Mutations in a nanobody designed against a carrier domain-containing protein

The target is a carrier domain-containing protein from Promicromonosporaceae.

Target sequence: MPTSSPRLPPADLGTPEIVRSITDVVLEIPADLPHDARFDDHDVDSLVLAEAAVVVTRLYGVEVHEWELRDAGTLQGVADVVRERVAAHRAGR

Starting nanobody, numbered sequentially: QVQLQESGGGLVQAGGSLRLSCAASGSISTRYIATWYRQAPGKQREWVATMLSNGLTLYASSVEGRFTLSRDNAKNTVYLQMNSLKPEDTAVYYCNLKDSSSEYWGQGTQVTVSS

A model of the two together, with the target as the first chain:
């Protein structure tokens, strides 16, 4: 379960860590779904992606929307979006 | 068409408790995300808490440990139990439900916490 402690982004921005942070919470996404599997082919619908966007937004402290995850198309794509968004946030410091 | 009705707001002394309800009328999926937001006068709307469709809950740090989300799917109702209330919790509280096709908002219920 997410902690109530100060919200700190996970230190590891590798694809496996980002994906795990999502699949540990959004249980409709199988933990063993291949990272290059297309959401369209695996019953990952817009509600599931909206849940993932909420989790990512709250965990990483950056705004990410369902439509961005849908456009990303795969868990690898989602991890890339999160990594890019966190990097942009850091650079704006 | 689904409509949401919040209830349970009111005036309460600091340290007190309230339970907000968000009742959905009409046909709604049992798969939905439920979110409470709040907005104090002159401030931006603030995220309070979210319940995912699988029942897992997430809370803003300002309310964690004091507020608890729950739901009763038979009644199509989501609850926000608010304990140890503080004057800073004073706001209009809005319920939001999102299913796979639509997003619904209530009109809000006022919570006022006096010192």
């Amino acid at each position: 379960m997410p902690t109530s402690s100060p919200r700190l982004p996970p230190a590891d921005l590798g694809t496996p860590e980002i994906v795990r942070s999502i699949t540990d919470v959004v249980l409709e996404i199988p933990a063993d779904l291949p990272h290059d599997a297309r959401f369209d082919d695996h019953d990952v619908d817009s509600l599931v992606l909206a849940e993932a966007a909420v989790v990512v937004t709250r965990l990483y402290g950056v705004e990410v929307h369902e439509w961005e995850l849908r456009d990303a198309g795969t868990l690898q794509g989602v991890a890339d979006v999160v990594r890019e968004r966190v990097a942009a946030h850091r650079a704006g410091r | 068409q689904v409509q949401l009705q919040e209830s349970g707001g009111g005036l309460v002394q600091a340290g007190g408790s309230l339970r907000l309800s968000c009742a959905a009328s009409g046909s709604i999926s049992t798969r939905y995300i439920a979110t409470w937001y709040r907005q104090a006068p002159g401030k931006q709307r603030e995220w309070v808490a979210t319940m995912l469709s699988n029942g897992l809950t997430l809370y803003a740090s300002s309310v964690e440990g004091r507020f608890t989300l729950s739901r009763d799917n038979a009644k199509n109702t989501v609850y926000l139990q608010m304990n140890s209330l503080k004057p800073e919790d004073t706001a209009v509280y809005y319920c939001n439900l999102k299913d796979s096709s639509s997003e619904y908002w209530g009109q809000g219920t006022q919570v006022t916490v006096s010192s």

All structures and binding effects described here are computed predictions, and however plausible, none has been measured.

Round 1. Lysine is put in place of the binder's Thr30, a CDR1 residue with no steady hold on the target. Modelling the mutation suggests essentially unchanged binding. The lysine finds no lasting partner either, which probably explains why its charge matters so little. Thr30 stays.

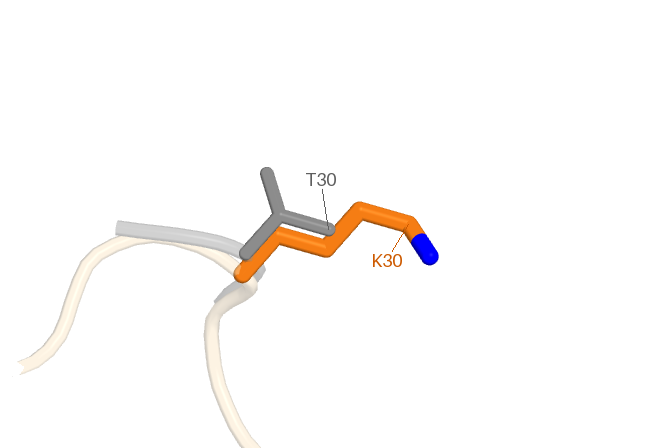
Lysine in place of Thr30, with no target residue near enough to draw; in the close-ups, old side chains are gray, new ones orange and target residues blue. Throughout, dashed lines are the polar contacts of just the one model drawn; the text follows the consensus of the predictions, so the two can differ.

Round 2. Tryptophan replaces both Leu56 in CDR2, which rests on the target's Val25, and Lys98 in CDR3, which rests on its Ala50. In this variant, the predicted interaction is greatly weakened. The tryptophans keep those partners, and Trp98 also reaches the target's Glu66, so the contacts do not explain the decline. One or both rings may be too bulky, and neither is kept.

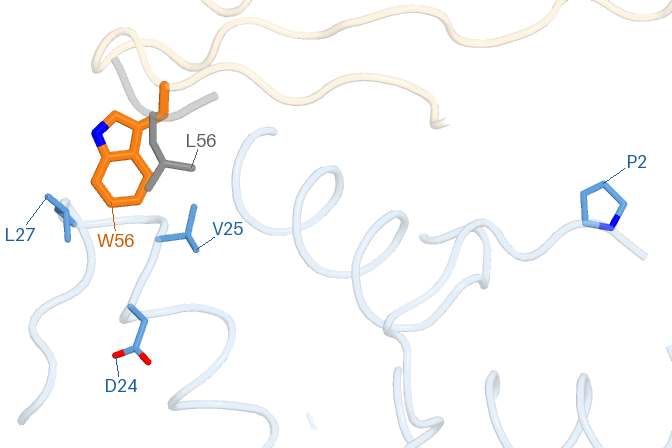
Tryptophan in place of Leu56, beside the target's Pro2, Asp24, Val25 and Leu27.

Round 3. Histidine takes the place of Arg31 in CDR1, and lysine that of Ser100 in CDR3. Arg31 forms a salt bridge with the target's Asp45 and lies against its Leu47, while Ser100 has a backbone hydrogen bond to its Ser46. The variant looks like a worse binder in prediction than the best design so far. His31 only grazes Leu47, while Lys100 keeps the backbone bond and takes over the salt bridge to Asp45. Supplying the charge from CDR3 may not replace arginine's combination of charge and packing, although the mutations are not tested apart. Both are dropped.

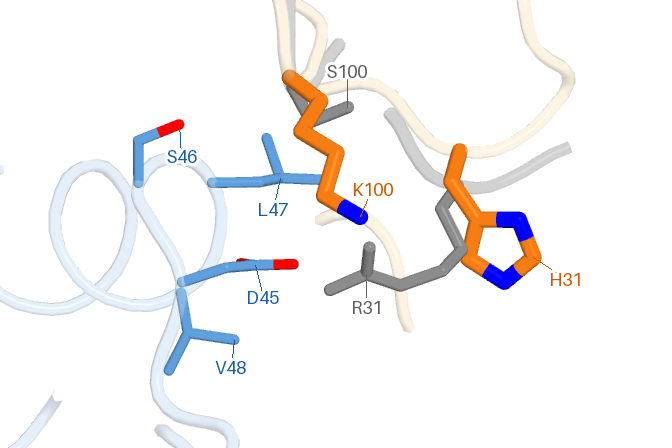
Histidine in place of Arg31 and lysine in place of Ser100, with the target's Asp45, Ser46, Leu47 and Val48.

Round 4. Methionine replaces Arg31, the partner of the target's Asp45 and Leu47, and asparagine replaces Ile33, a CDR1 residue lying against the target's Leu47, Ala50 and Glu51. The calculation suggests far poorer binding. The variant cannot be placed reliably on the target, so its contacts are unknown. Removing a salt bridge and putting a polar amide on a largely nonpolar patch could each be costly. Neither mutation is retained.

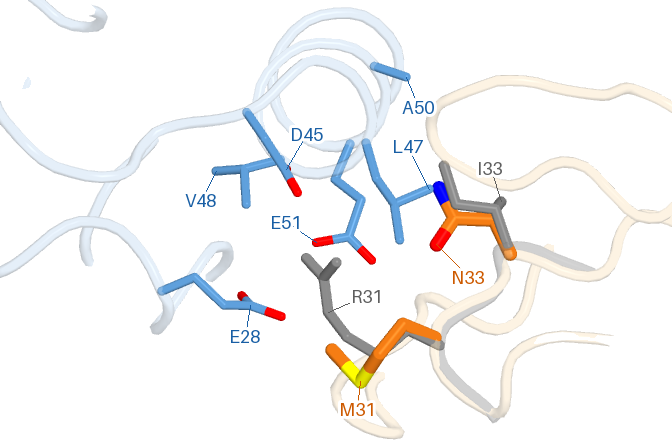
Methionine in place of Arg31 and asparagine in place of Ile33, overlaid on the earlier pose near the target's Asp45, Leu47, Ala50 and Glu51.

Round 5. Tyrosine is tried in place of Asn54, a CDR2 residue that hydrogen-bonds to the backbone of the target's Val25. The modelled interaction is preserved at about the same strength. The binder shifts, and the tyrosine leans on the target's Glu28 instead. Either the new packing offsets the missing bond, or that bond contributes little. Asn54 remains.

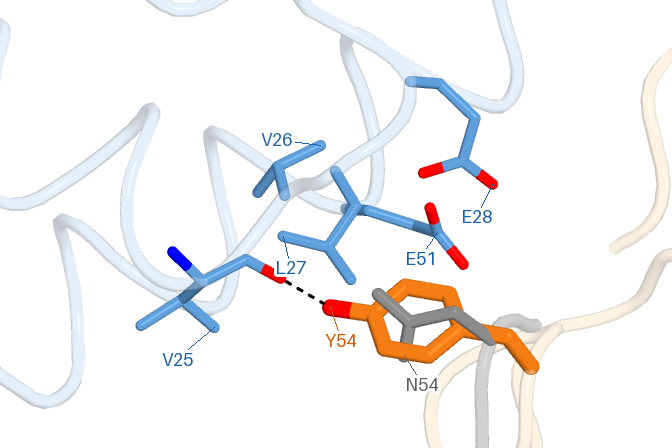
Tyrosine in place of Asn54, with the target's Val25, Leu27, Glu28 and Glu51.

Round 6. Glutamate replaces Asp99 in CDR3, which only brushes the target's Leu47. The variant is predicted to be neither a better nor a worse binder than the best design so far. Glu99 stays just as marginal, and a slightly longer side chain of the same charge presumably changes little. It is not adopted.

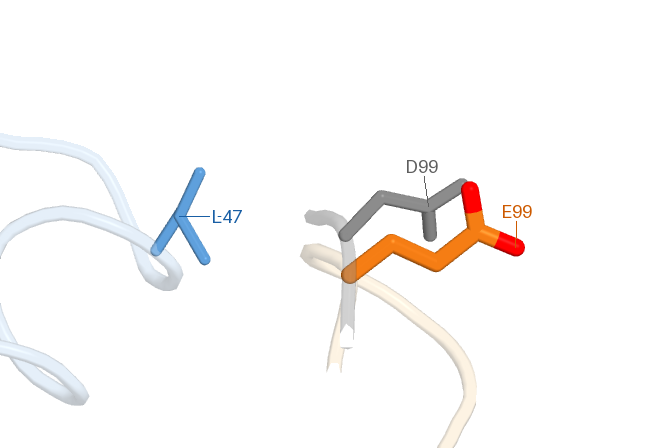
Glutamate in place of Asp99, near the target's Leu47.

Round 7. Tyrosine goes in place of Ile33, which contacts the target's Leu47, Ala50 and Glu51, and threonine in place of Asp99, at the fringe of Leu47. Modelling suggests better binding. Tyr33 keeps the isoleucine's partners and extends along the target helix to Val54. Thr99 remains peripheral, and the binder's Lys98 loses touch with Ala50. Wider coverage of the helix is a plausible cause, but so is the removal of a negative charge near an acidic surface. Both mutations are carried forward.

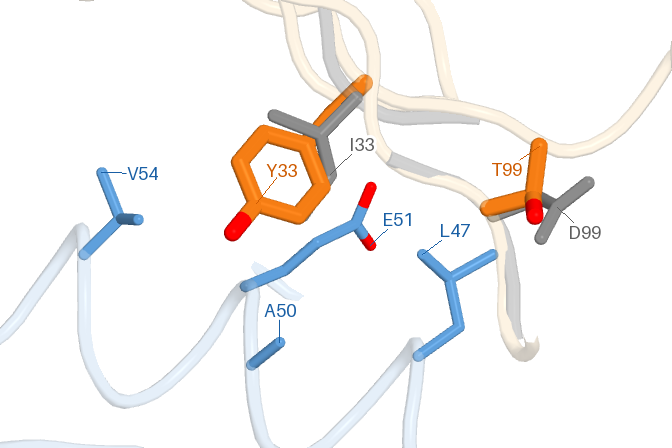
Tyrosine in place of Ile33 and threonine in place of Asp99, with the target's Leu47, Ala50, Glu51 and Val54.

Round 8. Isoleucine replaces Leu56, which in the current model touches the target's Ser4, Val25 and Leu27. In the isoleucine variant, the predicted interaction is strengthened. Ile56 keeps Val25 and Leu27 but leaves Ser4, so added contact is not the explanation. Branching closer to the backbone may suit this hydrophobic patch or steady the CDR2 loop. Ile56 joins the best design so far.

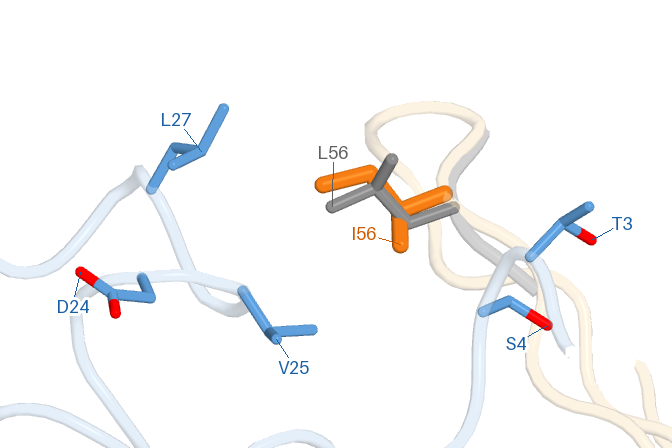
Isoleucine in place of Leu56, with the target's Ser4, Asp24, Val25 and Leu27.

Round 9. Phenylalanine stands in for Tyr59 in CDR2, which lightly touches Ser4 and Ser5 near the target's amino terminus. The variant looks, by computation, about as good a binder as the best design so far. Phe59 has no persistent contact, which suggests that the hydroxyl and its slight reach to the target add little. Tyr59 is left in place.

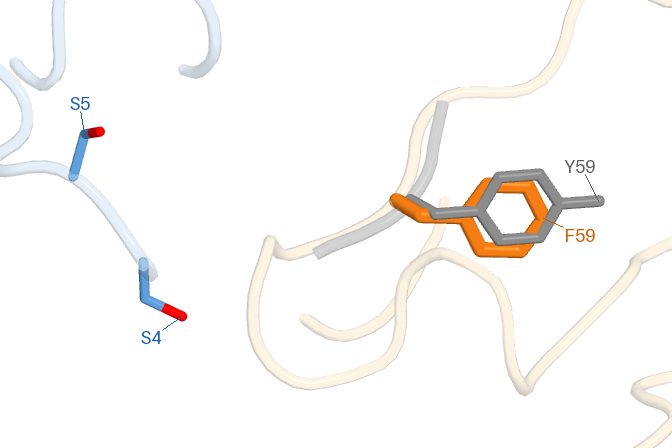
Phenylalanine in place of Tyr59, near the target's Ser4 and Ser5.

Round 10. Glycine replaces Ser53 in CDR2, which hydrogen-bonds to the target's Glu51 through both its side chain and its backbone. The prediction points to far poorer binding. Only the backbone bond survives, and the binder's Asn54 loses a hydrogen bond it had been making to the target's Glu28. The serine hydroxyl probably anchors the loop to the carboxylate of Glu51, and glycine may also loosen the loop. Ser53 is retained.

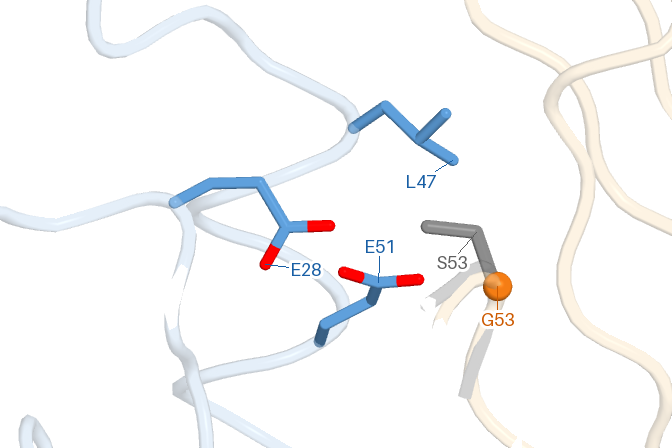
Glycine in place of Ser53, with the target's Glu28, Leu47 and Glu51.

Round 11. Arginine is now put in place of Ser53, the same hydrogen-bond partner of the target's Glu51. In this variant, the computed interaction is greatly weakened. Arg53 appears well connected: it keeps the backbone bond, forms salt bridges with Glu28 and Glu51, and presses against Leu47 and Glu51. However, the binder's Arg31 loses both Asp45 and Leu47, and its Asn54 loses Glu28. The newcomer seems to crowd out Arg31. Together with the glycine result, this implies a need for a small hydrogen-bonding side chain, and serine stays.

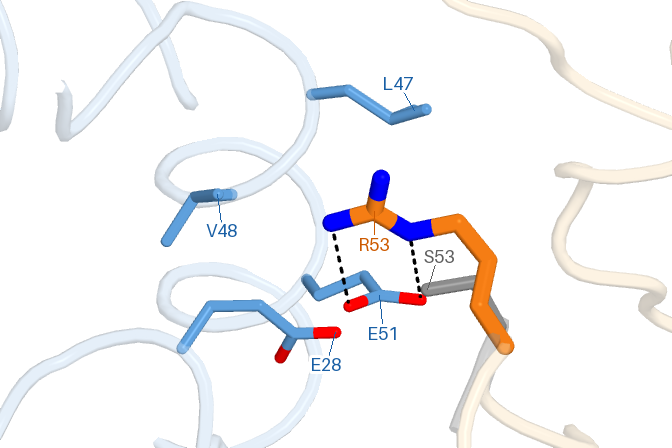
Arginine in place of Ser53, with the target's Glu28, Leu47, Val48 and Glu51.

Round 12. Histidine replaces Tyr33, which covers the target's Leu47, Ala50, Glu51 and Val54, and valine replaces Asn54, which bonds to its Glu28 and the backbone of Val25. The variant is expected to be a much worse binder than the best design so far. No dependable arrangement of the complex emerges. Since tyrosine was tolerated at binder position 54, the smaller, more polar ring at 33 is a natural suspect, but valine could also distort CDR2. Both mutations are set aside.

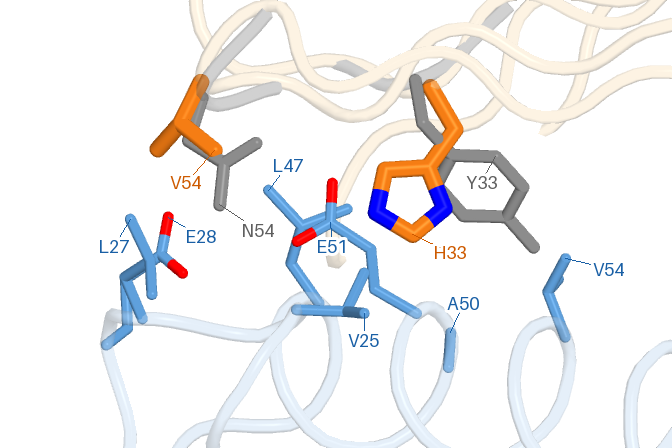
Histidine in place of Tyr33 and valine in place of Asn54, overlaid on the earlier pose near the target's Val25, Glu28, Leu47, Ala50, Glu51 and Val54.

Round 13. Tyrosine takes the place of Leu52 in CDR2, which lies against the target's Glu51, and methionine that of Ser100, whose backbone bonds to the target's Ser46. Modelling suggests far poorer binding. The position of the binder is too uncertain for contacts to be assigned. Both side chains are larger than those they replace and may not fit, though the cost cannot be traced to either. Neither is kept.

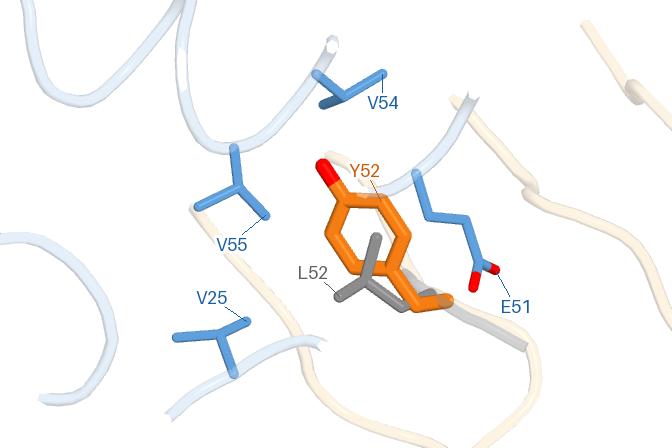
Tyrosine in place of Leu52, overlaid on the earlier pose beside the target's Val25, Glu51, Val54 and Val55.

Round 14. Methionine replaces Tyr33, the ring spanning the target's Leu47, Ala50, Glu51 and Val54. In the methionine variant, the predicted interaction is strengthened. Met33 gives up Leu47 but holds the rest. Meanwhile, the binder's Arg31 gains a salt bridge to the target's Glu28, and its Asn54 loses the hydrogen bond to that residue. A slim, flexible chain may reach Val54 while leaving Arg31 more room. Met33 is carried forward.

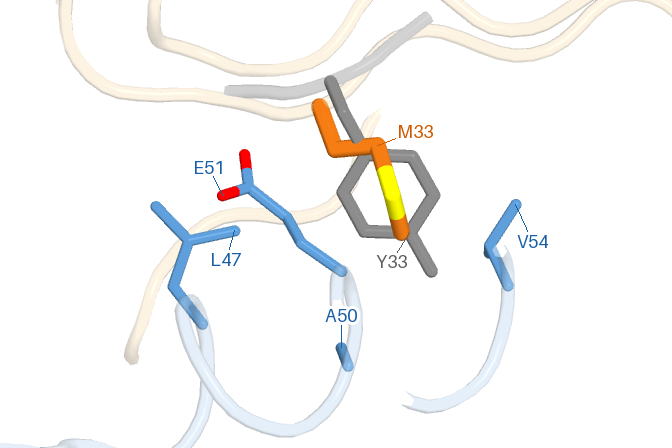
Methionine in place of Tyr33, with the target's Leu47, Ala50, Glu51 and Val54.

Round 15. Lysine is put in place of Thr50, a CDR2 residue that sits against the target's Val54. The variant looks like a far worse binder in prediction than the best design so far. The binder adopts a different pose, in which Lys50 lies along the target's Glu51 and forms salt bridges with it and Glu28. A long, charged chain probably cannot occupy the nonpolar site beside Val54, and the new ion pairs do not appear to compensate. Thr50 stays.

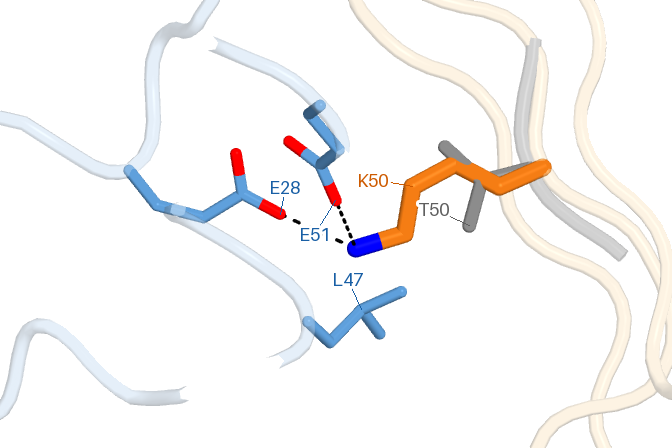
Lysine in place of Thr50, with the old binder overlaid on the new pose near the target's Glu28, Leu47 and Glu51.

Round 16. Asparagine replaces the binder's Leu58 in CDR2, which makes only glancing contact with the target's Val54 and Val55. The calculation suggests poorer binding. Asn58 lies against the target's Arg58 and hydrogen-bonds to it, but the binder's framework residue Trp47 loses its own contact with that arginine. An exposed hydrogen bond may be a poor exchange for packing against a tryptophan ring. The leucine is retained.

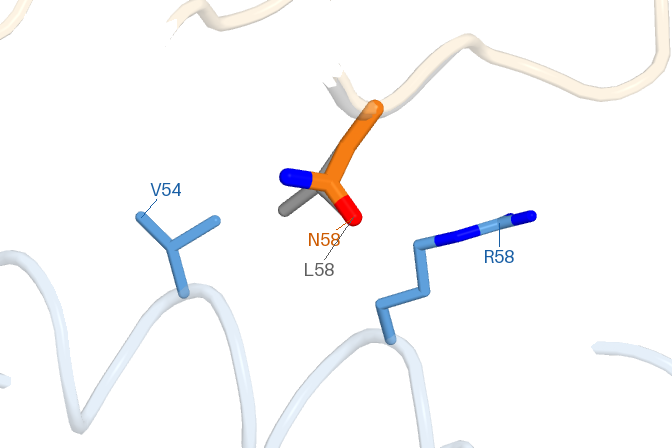
Asparagine in place of the binder's Leu58, with the old binder overlaid on the new pose near the target's Val54 and Arg58.

Round 17. Lysine replaces Arg31, which pairs with the target's Glu28 and Asp45 and rests on its Leu47, and leucine replaces Met33, which contacts its Ala50, Glu51 and Val54. In this variant, the modelled interaction is weakened. Lys31 makes no salt bridge and merely skims Glu28 and Leu47, while Leu33 falls short of Val54. The binder's Ser53 does gain a hydrogen bond to Glu28. Arginine's broad guanidinium group and methionine's reach may both matter, but their effects are not separated. Neither mutation is adopted.

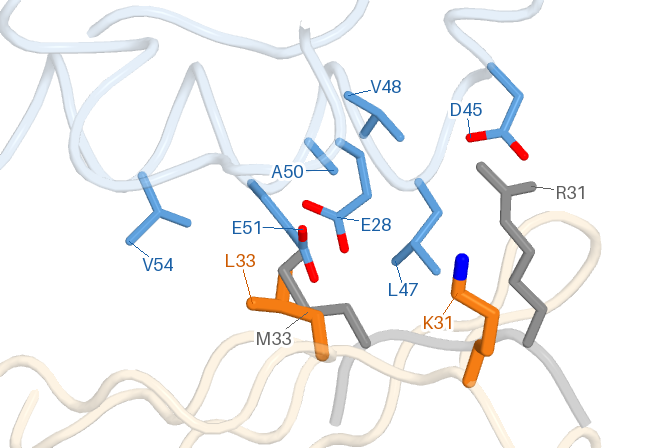
Lysine in place of Arg31 and leucine in place of Met33, with the target's Glu28, Asp45, Leu47, Ala50, Glu51 and Val54.

Round 18. Serine is tried in place of Asn54, which hydrogen-bonds to the backbone of the target's Val25. The variant is predicted to bind neither better nor worse than the best design so far. Ser54 lacks that bond and just brushes the target's Leu27. As with tyrosine at this position, the bond appears dispensable. Asn54 remains.

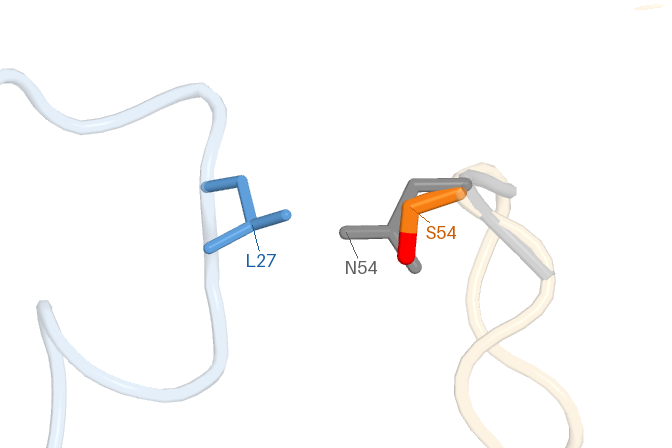
Serine in place of Asn54, with the old binder overlaid on the new pose near the target's Leu27.

The best design overall is the one from round 14, with methionine in place of Ile33, isoleucine in place of Leu56 and threonine in place of Asp99. It is predicted to bind far better than the starting nanobody, and its interface is modelled with confidence.

Final sequence: QVQLQESGGGLVQAGGSLRLSCAASGSISTRYMATWYRQAPGKQREWVATMLSNGITLYASSVEGRFTLSRDNAKNTVYLQMNSLKPEDTAVYYCNLKTSSSEYWGQGTQVTVSS

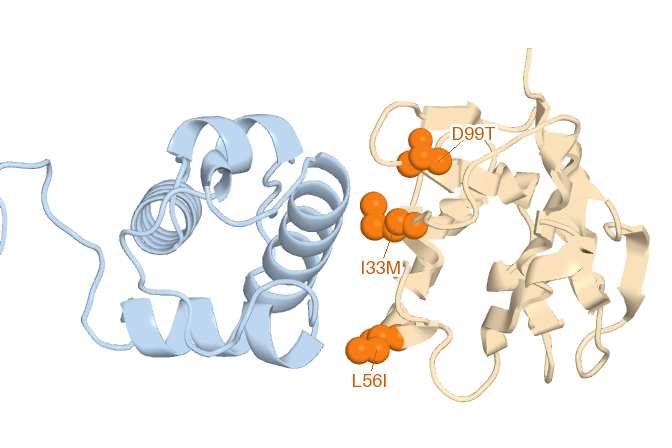
The whole final complex, with the target in pale blue, the binder in pale orange and the side chains that differ from the start as orange spheres.

The predictions favor a binder that covers the target's helical surface from Leu47 to Val54 with well-fitted side chains while meeting the acidic residues alongside. At binder position 33, they favor a long, flexible, nonpolar residue, with methionine lying across the target's Ala50, Glu51 and Val54. They favor arginine at 31, bridging Glu28 and Asp45 over Leu47, and a small hydrogen-bond donor, serine, at 53 facing Glu51. Compact side chains suit binder positions 50 and 56, with threonine against the target's Val54 and isoleucine against its Val25. The binder's Leu52, Trp47, Lys98 and Ser100 complete the interface, contacting the target's Val25 and Glu51, Arg58, Ala50 and Ser46 respectively. Binder positions 30, 54, 59 and 99 tolerate the single mutations tried there.

The predictions disfavor long cationic side chains at binder positions 50 and 53, despite the salt bridges they form, as well as glycine at 53 and asparagine at 58. With less certainty, because these mutations come in pairs, they also discourage replacing Arg31, placing asparagine or histidine at 33, and introducing large aromatic rings at 52, 56 or 98. On this target, a new polar contact appears to be a poor bargain when it displaces the packing already there.